Editing a minibinder against coactosin-like protein

The target, coactosin-like protein: MATKIDKEACRAAYNLVRDDGSAVIWVTFRYDGATIVPGDQGADYQHFIQQCTDDVRLFAFVRFTTGDAMSKRSKFALITWIGEDVSGLQRAKTGTDKTLVKEVVQNFAKEFVISDRKELEEDFIRSELKKAGGANYDAQSE

The starting minibinder, 78 residues long: QKLSEEEYEEFKELYEKYKRAMEEGSDEIYEFEEDDLEYALEDIRDYLRYGENLSPEERRLLEEFEKLLIRLLERKRQ

Here is the predicted structure of the unmutated complex.
Amino acid sequence: MATKIDKEACRAAYNLVRDDGSAVIWVTFRYDGATIVPGDQGADYQHFIQQCTDDVRLFAFVRFTTGDAMSKRSKFALITWIGEDVSGLQRAKTGTDKTLVKEVVQNFAKEFVISDRKELEEDFIRSELKKAGGANYDAQSE
Amino acid sequence: QKLSEEEYEEFKELYEKYKRAMEEGSDEIYEFEEDDLEYALEDIRDYLRYGENLSPEERRLLEEFEKLLIRLLERKRQ
Repeated sequence: MATKIDKEACRAAYNLVRDDGSAVIWVTFRYDGATIVPGDQGADYQHFIQQCTDDVRLFAFVRFTTGDAMSKRSKFALITWIGEDVSGLQRAKTGTDKTLVKEVVQNFAKEFVISDRKELEEDFIRSELKKAGGANYDAQSE
Repeated sequence: QKLSEEEYEEFKELYEKYKRAMEEGSDEIYEFEEDDLEYALEDIRDYLRYGENLSPEERRLLEEFEKLLIRLLERKRQ
């Protein structure tokens, strides 16, 4: 069976995270058989990290608010998590499947493909997003 | 190591996707990550070398997939 994505459900989850008025700052997309669907969601970044175990592959859309009282800004990351116990073929399969996720998750400052939990640490992600800040929507010109 | 039914179906789907992209000259090839191709190739070689009780059909798929991955890697490195 060819892998597909529940576009309506996944788009709704994407929009929830983009809504700065929403308490939800992250959502995952997971495999339910041959269909990618919304998974978990939350307001606590550490809860997102808890979803990223060694035996799991998933996608995530995450909001980070940066700056101080004078210049608060939200930046968004698309994260592909592929645990270290996921096979090489499943890793490759997930890599091709993220094009389906990108049909739904269209606006983000940077995408990440992560297998090492140290690279999920909030400070690391924020640092990488800061590098992308000079070209927020097009982060490839510089 | 024996292929589960789920693993076989995933391998076949991925093989057909890569094969179609290569045969059609699709820009999709540029979206296939080189590291992913290398990980897939390593897995396939492990199955061919150490796999237990591969059926002739399974072995043929893996052999064709190996050849395809080598060609994809050569193309991406140009």

The site centers on a helical stretch of the target that presents Gly88, Leu89, Arg91, Ala92, Lys93 and Thr96. The starting binder meets it mainly with its first and third helices, gathering nonpolar side chains around target Leu89 and Thr96. All structures and binding effects described here come from computation, and none has been measured at the bench.

Each candidate is made from the best design so far, the incumbent, and compared with it. Residues belong to the binder unless assigned to the target.

1. What happens with p.Leu14Phe, where the first-helix leucine rests against target Ala92, Lys93 and Thr96? The edit is predicted to be severely damaging, and the starting design stays. No reliable bound arrangement emerges, so we can only infer that the aromatic ring is too bulky for the leucine's place.

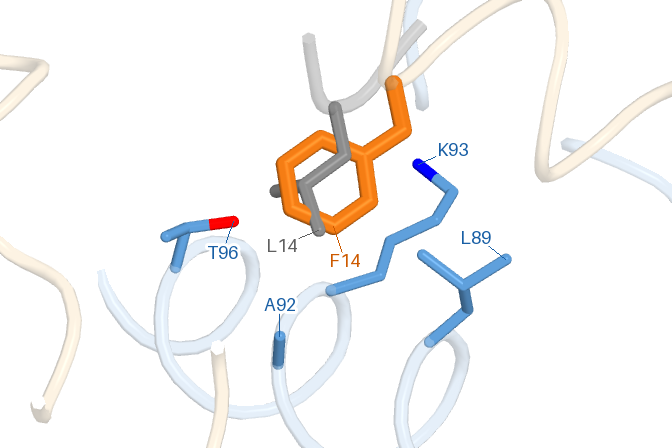
The p.Leu14Phe edit, with the old side chain gray, the new one orange, and target Leu89, Ala92, Lys93 and Thr96 blue. Here and below, any dashes link polar atoms that lie close in one sampled model; the description keeps to bonds found in a majority of the models.

2. On the third helix, Tyr39 lies against target Gly88 and Arg91, so how does p.Tyr39Lys fare? It is disfavored by the calculation and dropped. Although Glu10 gains contact with target Lys93, the lysine loses the ring's packing and puts a positive charge near target Arg91, a plausible cost in this setting.

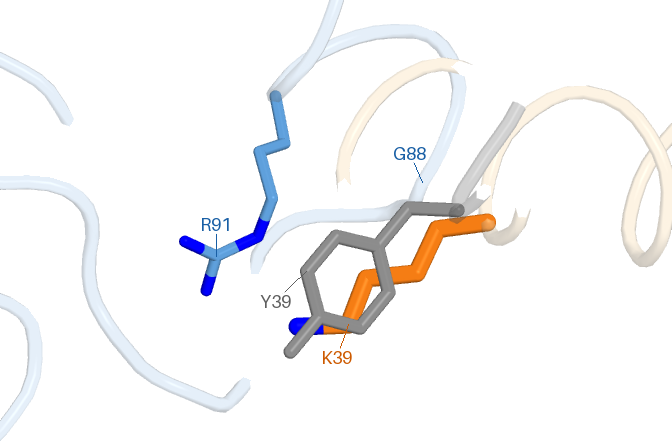
The p.Tyr39Lys edit beside target Gly88 and Arg91.

3. What of p.Tyr39Lys + p.Gly51Ala + p.Glu58Gln, which replaces that same tyrosine along with a loop glycine and a fourth-helix glutamate that have no lasting target contact? This candidate is far inferior by the score and is set aside. It cannot be placed on the target with confidence. The loop may need glycine's flexibility, but that edit is not tested alone.

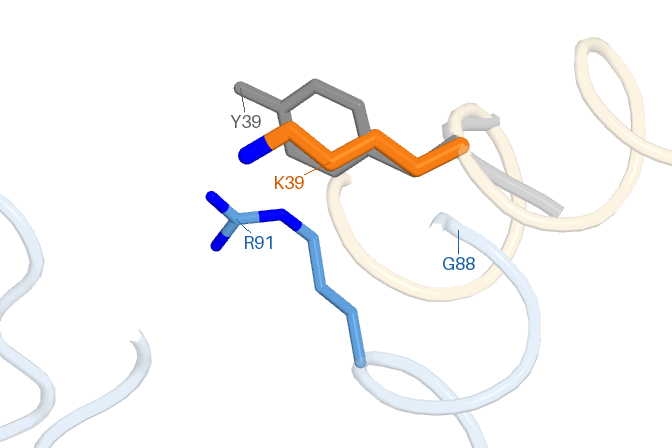
The p.Tyr39Lys edit of this candidate, with target Gly88 and Arg91.

4. Glu10 forms a salt bridge with target Arg57 and a hydrogen bond with target Gln90, Glu13 engages target Ala2, Thr3 and Lys93, and Phe32 touches target Thr96. What follows from p.Glu10Asp + p.Glu13Asp + p.Phe32Trp? The combination is predicted to be advantageous and becomes the incumbent. Asp10 touches target Leu89 and pairs with target Lys93, Asp13 hydrogen-bonds to the backbone of target Met1 and Ala2, and Trp32 stays on target Thr96. Ala40, Asp43 and Ile44 lose their packing against target Leu89. The shorter acids may fit this edge of the site better, though no single edit can take the credit.

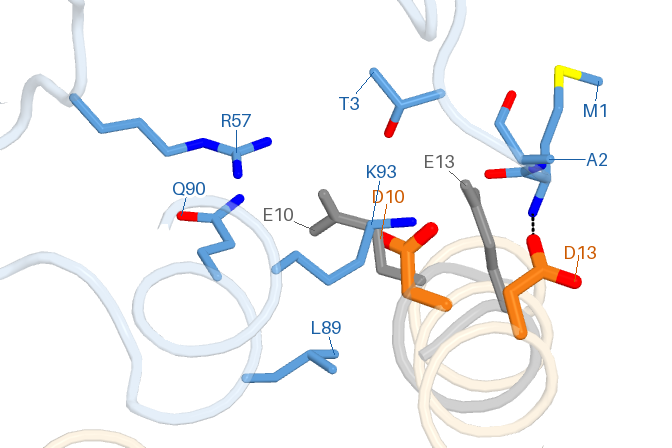
The p.Glu13Asp and p.Glu10Asp edits among target Met1, Ala2, Thr3, Arg57, Leu89, Gln90 and Lys93.

5. Does p.Glu33Val matter, at a loop position with no regular partner on the target? It is predicted to stabilize the complex and is carried forward. Val33 now meets Val113 on a target strand, Tyr18 hydrogen-bonds to target Thr96, Glu28 touches target Thr99, and the backbone of Glu31 bonds to target Lys98. Matching two nonpolar side chains probably extends the interface and helps the neighboring residues settle.

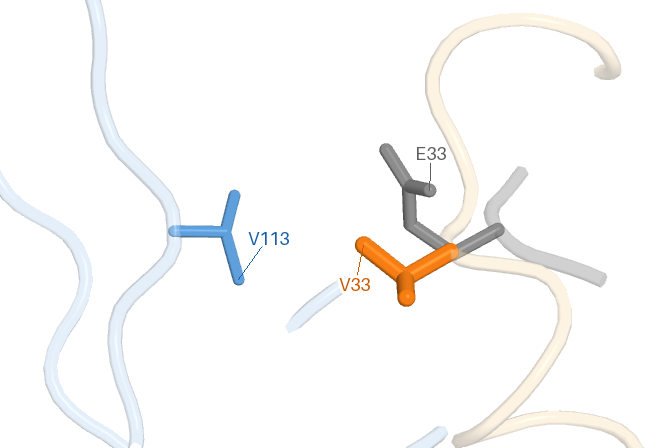
The p.Glu33Val edit and target Val113.

6. Tyr39 now leans on target Arg91, while Glu58 and Leu72 on the fourth helix make no sustained target contact. How does p.Tyr39Lys + p.Glu58Gln + p.Leu72Val compare? It is favored by the calculation, and all three edits enter the incumbent. Lys39 lies along target Arg91 despite their like charges, and Asp10 bonds to the backbone of target Met1. Lys17 and Tyr18 each lose an interaction with target Thr96, as does Glu28 with target Thr99. These contacts do not readily explain the gain. The same lysine is disfavored in candidate 2, so its effect seems to depend on the surrounding sequence, or the other edits outweigh it.

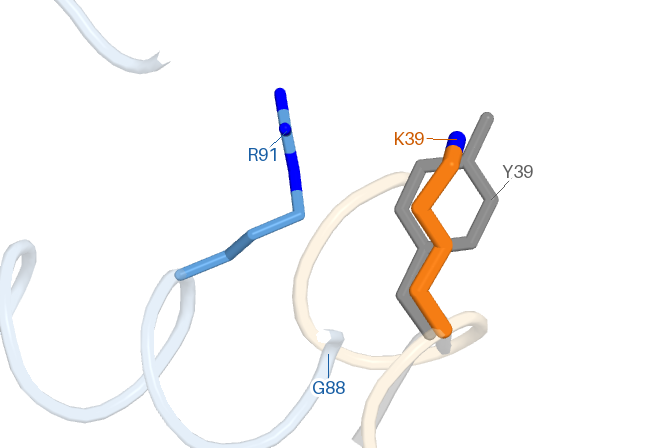
The p.Tyr39Lys edit near target Gly88 and Arg91.

7. Glu9 shares a backbone hydrogen bond with target Met1, Lys39 touches target Arg91, and Ala40 grazes target Gly88, Leu89 and Ala92. What should we expect of p.Glu9Asn + p.Lys39Arg + p.Ala40Ile? The set is predicted to be very harmful, and the incumbent stands. Arg39 gains a salt bridge with target Glu84 and Ile40 presses on target Gly88 and Ala92, but Asn9 nearly leaves target Met1, and Asp13 loses its packing against target Met1 and Ala2. Added bulk on the third helix may lever the first helix away, costing more than the new contacts supply.

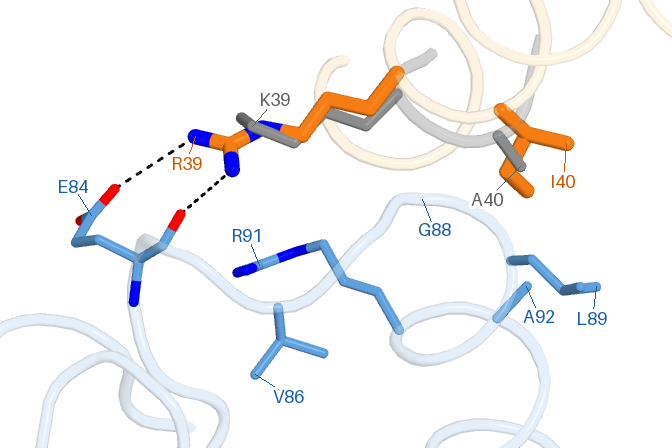
The p.Lys39Arg and p.Ala40Ile edits with target Glu84, Val86, Gly88, Leu89, Arg91 and Ala92.

8. How do three aromatic rings, p.Glu7Trp + p.Lys17Tyr + p.Lys39Trp, fare where Glu7 touches target Leu89, Lys17 skims target Thr96 and Asp97, and Lys39 meets target Arg91? They are predicted to destabilize the complex greatly and are discarded. With no trustworthy bound structure, crowding is only a guess, and no one ring can be blamed.

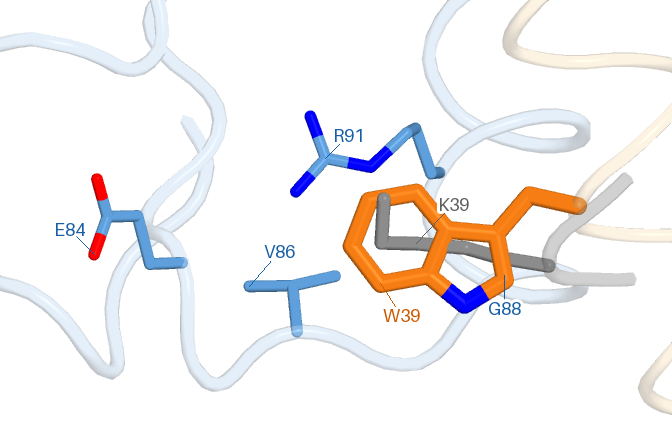
The p.Lys39Trp edit with target Glu84, Val86, Gly88 and Arg91.

9. What does p.Gln1Leu do at the binder's tip, which has no settled contact with the target? It is predicted to be harmless but brings no benefit, so Gln1 stays. The leucine finds no partner either, and the bond from Asp10 to target Met1 disappears at no evident cost.

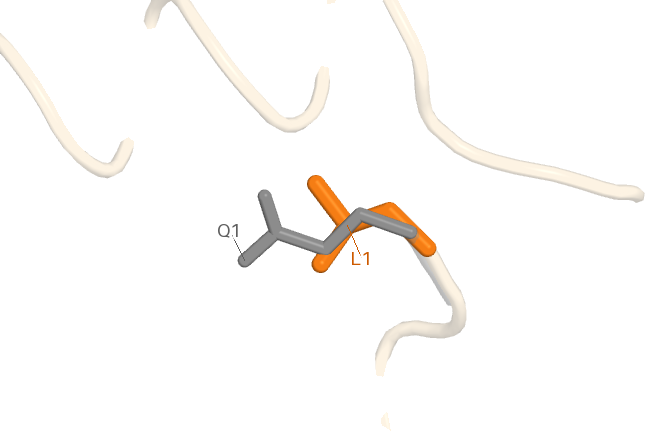
The p.Gln1Leu edit, with no target residue near enough to draw.

10. Val33 sits against target Val113, Asp36 on the third helix forms a salt bridge with target Arg91, and Gly51 lacks a target partner. Where does p.Val33Pro + p.Asp36Phe + p.Gly51Ala land? It is strongly disfavored by the calculation and is not kept. Phe36 contacts target Ile82, Arg91 and Val113, and Trp32 reaches target Gly95, yet Pro33 only brushes target Val113. The salt bridge to target Arg91 is gone, as is one between Glu31 and target Lys102. Lost charge pairing may outweigh the added packing, although either loop edit could also strain the backbone.

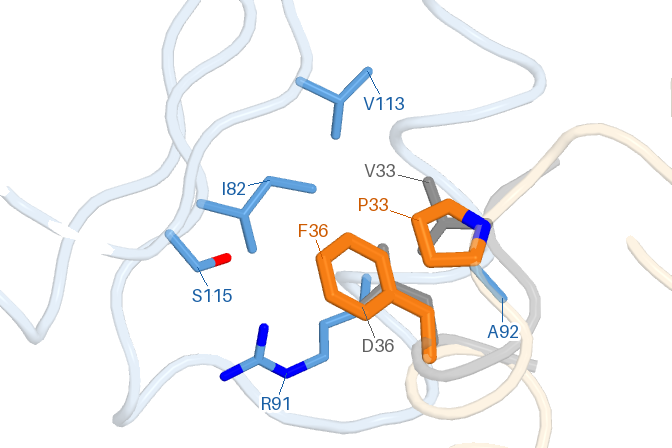
The p.Asp36Phe and p.Val33Pro edits with target Ile82, Arg91, Ala92, Val113 and Ser115.

11. Phe65, on the fourth helix, touches target Leu89 in the starting design but has no persistent target contact in the incumbent. Does p.Phe65Leu change anything? The edit is predicted to be helpful and is retained. Leu65 also stays out of the interface, while Glu9 gains packing against target Met1, Lys17 returns to target Thr96, and Asp13 approaches the like charge of target Asp97. The benefit is presumably indirect, perhaps because a smaller side chain lets the first helix sit differently.

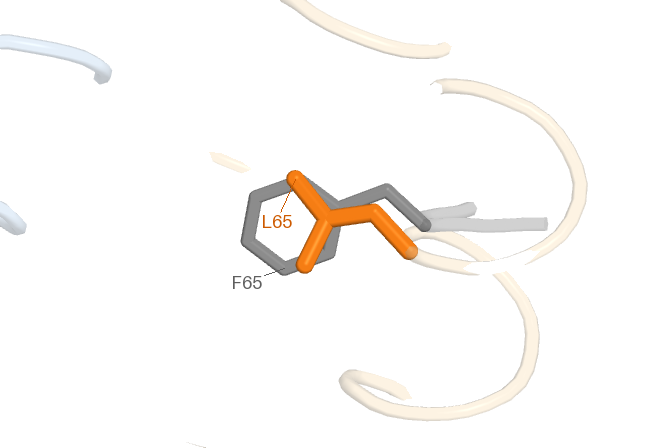
The p.Phe65Leu edit, with no target residue within drawing range.

12. What about p.Glu9Asn alone, given that Glu9 rests on target Met1 and bonds to it backbone to backbone? It is predicted to be tolerated, with no real change, and the incumbent keeps Glu9. Asn9 preserves both interactions, as is reasonable when the hydrogen bond needs no particular side chain. This shifts suspicion in candidate 7 toward positions 39 and 40.

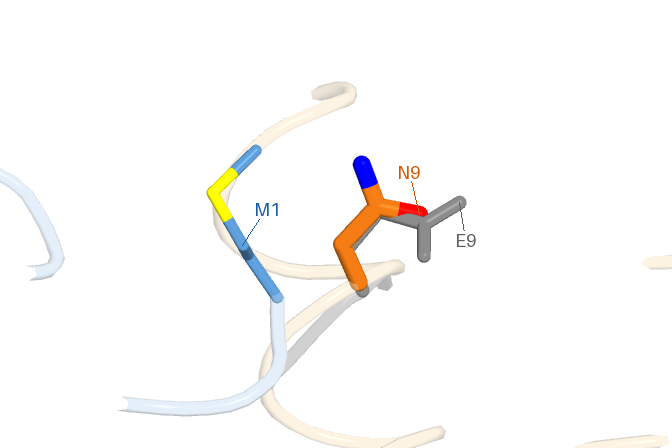
The p.Glu9Asn edit next to target Met1.

13. Glu7 touches target Leu89, while on the second helix Glu28 hydrogen-bonds to target Thr99 and Glu31 pairs with target Lys102, close to target Glu111. What comes of removing these acids with p.Glu7Leu + p.Glu28Ile + p.Glu31Gln? By the score, the candidate is far inferior to the incumbent, which remains. Leu7 and Ile28 keep their partners, though without the hydrogen bond, and Gln31 scarcely reaches the target. Leu14 trades target Thr96 for target Leu89, and Asp43 loses its packing against target Gly88. The missing salt bridge is a plausible cause, but it is not isolated.

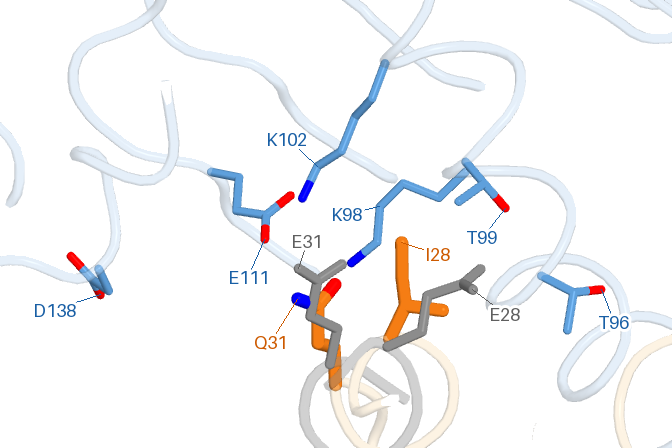
The p.Glu31Gln and p.Glu28Ile edits with target Thr96, Lys98, Thr99, Lys102, Glu111 and Asp138.

14. Ala40 makes only glancing contact with target Gly88, Leu89 and Ala92, so what is the effect of p.Ala40Gly? The calculation is essentially indifferent, and alanine stays. Glycine grazes the same residues, and Trp32 picks up target Gly95. The alanine's methyl group apparently contributes little.

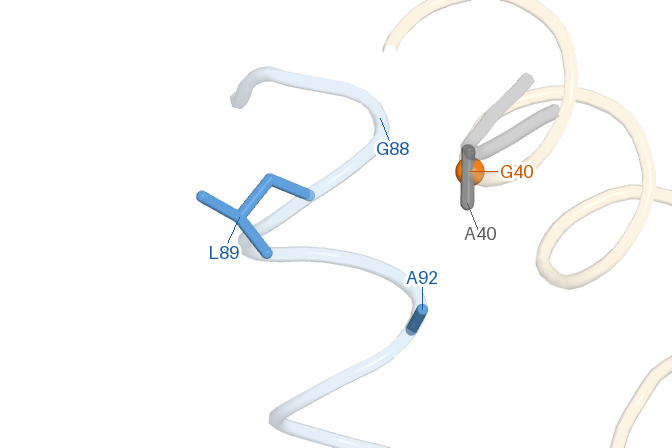
The p.Ala40Gly edit facing target Gly88, Leu89 and Ala92.

15. Asp10 contacts target Met1, Leu89 and Lys93, Phe11 lies on target Leu89, and Asp43 hydrogen-bonds to the backbone of target Gly88 and Leu89. How does the complex respond to p.Asp10Phe + p.Phe11Glu + p.Asp43Glu? The edits are predicted to be damaging and are left behind. Phe10 meets target Leu89, Gln90 and Lys93, and Glu43 keeps the backbone bonds while adding one to target Ser87. However, Glu11 and Glu7 no longer pack against target Leu89, and positions 9, 10 and 13 all lose interactions with target Met1. Placing a charge beside the target's leucine and loosening the hold on its amino terminus may together outweigh the gains.

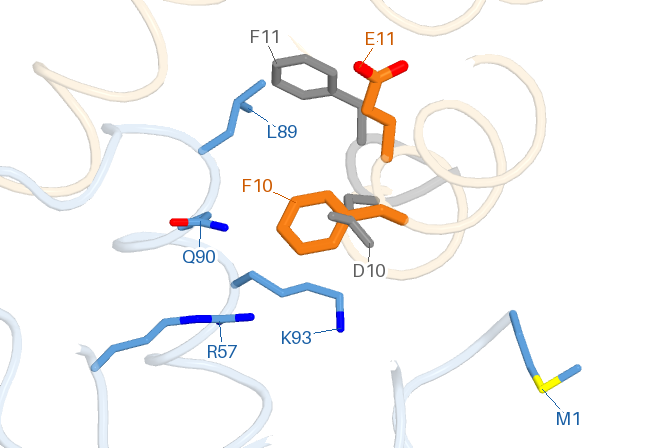
The p.Asp10Phe and p.Phe11Glu edits with target Met1, Arg57, Leu89, Gln90 and Lys93.

16. What happens with p.Glu28Ala, where the glutamate both touches and hydrogen-bonds to target Thr99? The edit is predicted to be neutral, and the incumbent is unchanged. Ala28 has no lasting target contact, which suggests that this interaction is dispensable and that its loss alone does not explain candidate 13.

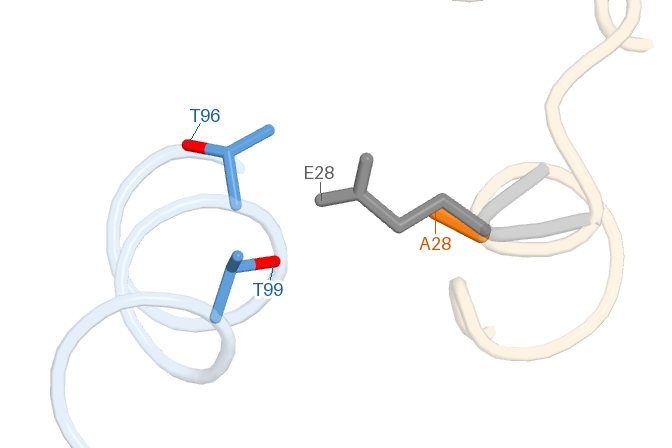
The p.Glu28Ala edit with target Thr96 and Thr99.

The best design overall is candidate 11, which carries p.Glu10Asp + p.Glu13Asp + p.Phe32Trp + p.Glu33Val + p.Tyr39Lys + p.Glu58Gln + p.Phe65Leu + p.Leu72Val. It is far superior to the start by the score, and its interface is predicted with confidence.

Its sequence: QKLSEEEYEDFKDLYEKYKRAMEEGSDEIYEWVEDDLEKALEDIRDYLRYGENLSPEQRRLLEELEKLLIRVLERKRQ

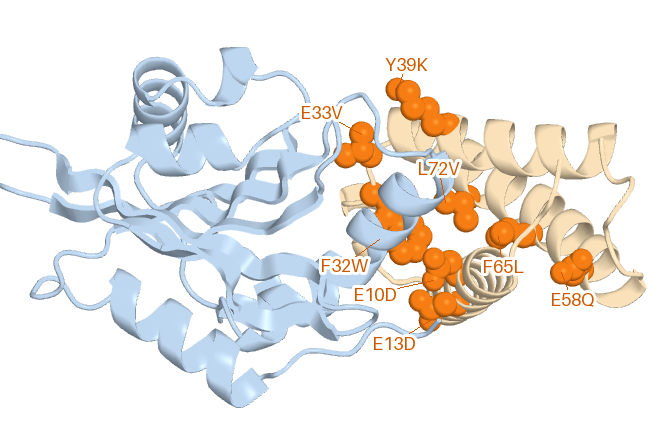
The whole final complex, with the target pale blue, the binder pale orange, and side chains that differ from the start as orange spheres.

What, then, does this target want from a binder? The predictions favor a closely fitted, largely nonpolar center: Phe11 on target Leu89, leucine at position 14 against target Ala92, Lys93 and Thr96, and the rings of Tyr18 and Trp32 beside that threonine. A small hydrophobic residue at position 33 extends this surface to target Val113. Single edits support Leu14, Val33 and, away from the interface, Leu65.

Around the center, the favored design places acids against positive charges and exposed backbone. Asp10 and Asp13 engage the target's amino terminus and its Lys93, Glu31 pairs with target Lys102, Asp36 pairs with target Arg91, and Asp43 bonds to the backbone of target Gly88 and Leu89. The evidence for these is less direct, since it comes from combined edits. Positions 1, 9 and 28 allow some change, while lysine at 39 must be judged in context.

The predictions argue against phenylalanine at 14, and against combinations that enlarge positions 39 and 40, add several aromatic rings, put a charge at 11, replace Gly51, or remove the acid at 31 or 36. They favor preserving the existing fit and charge pairs over simply adding contacts.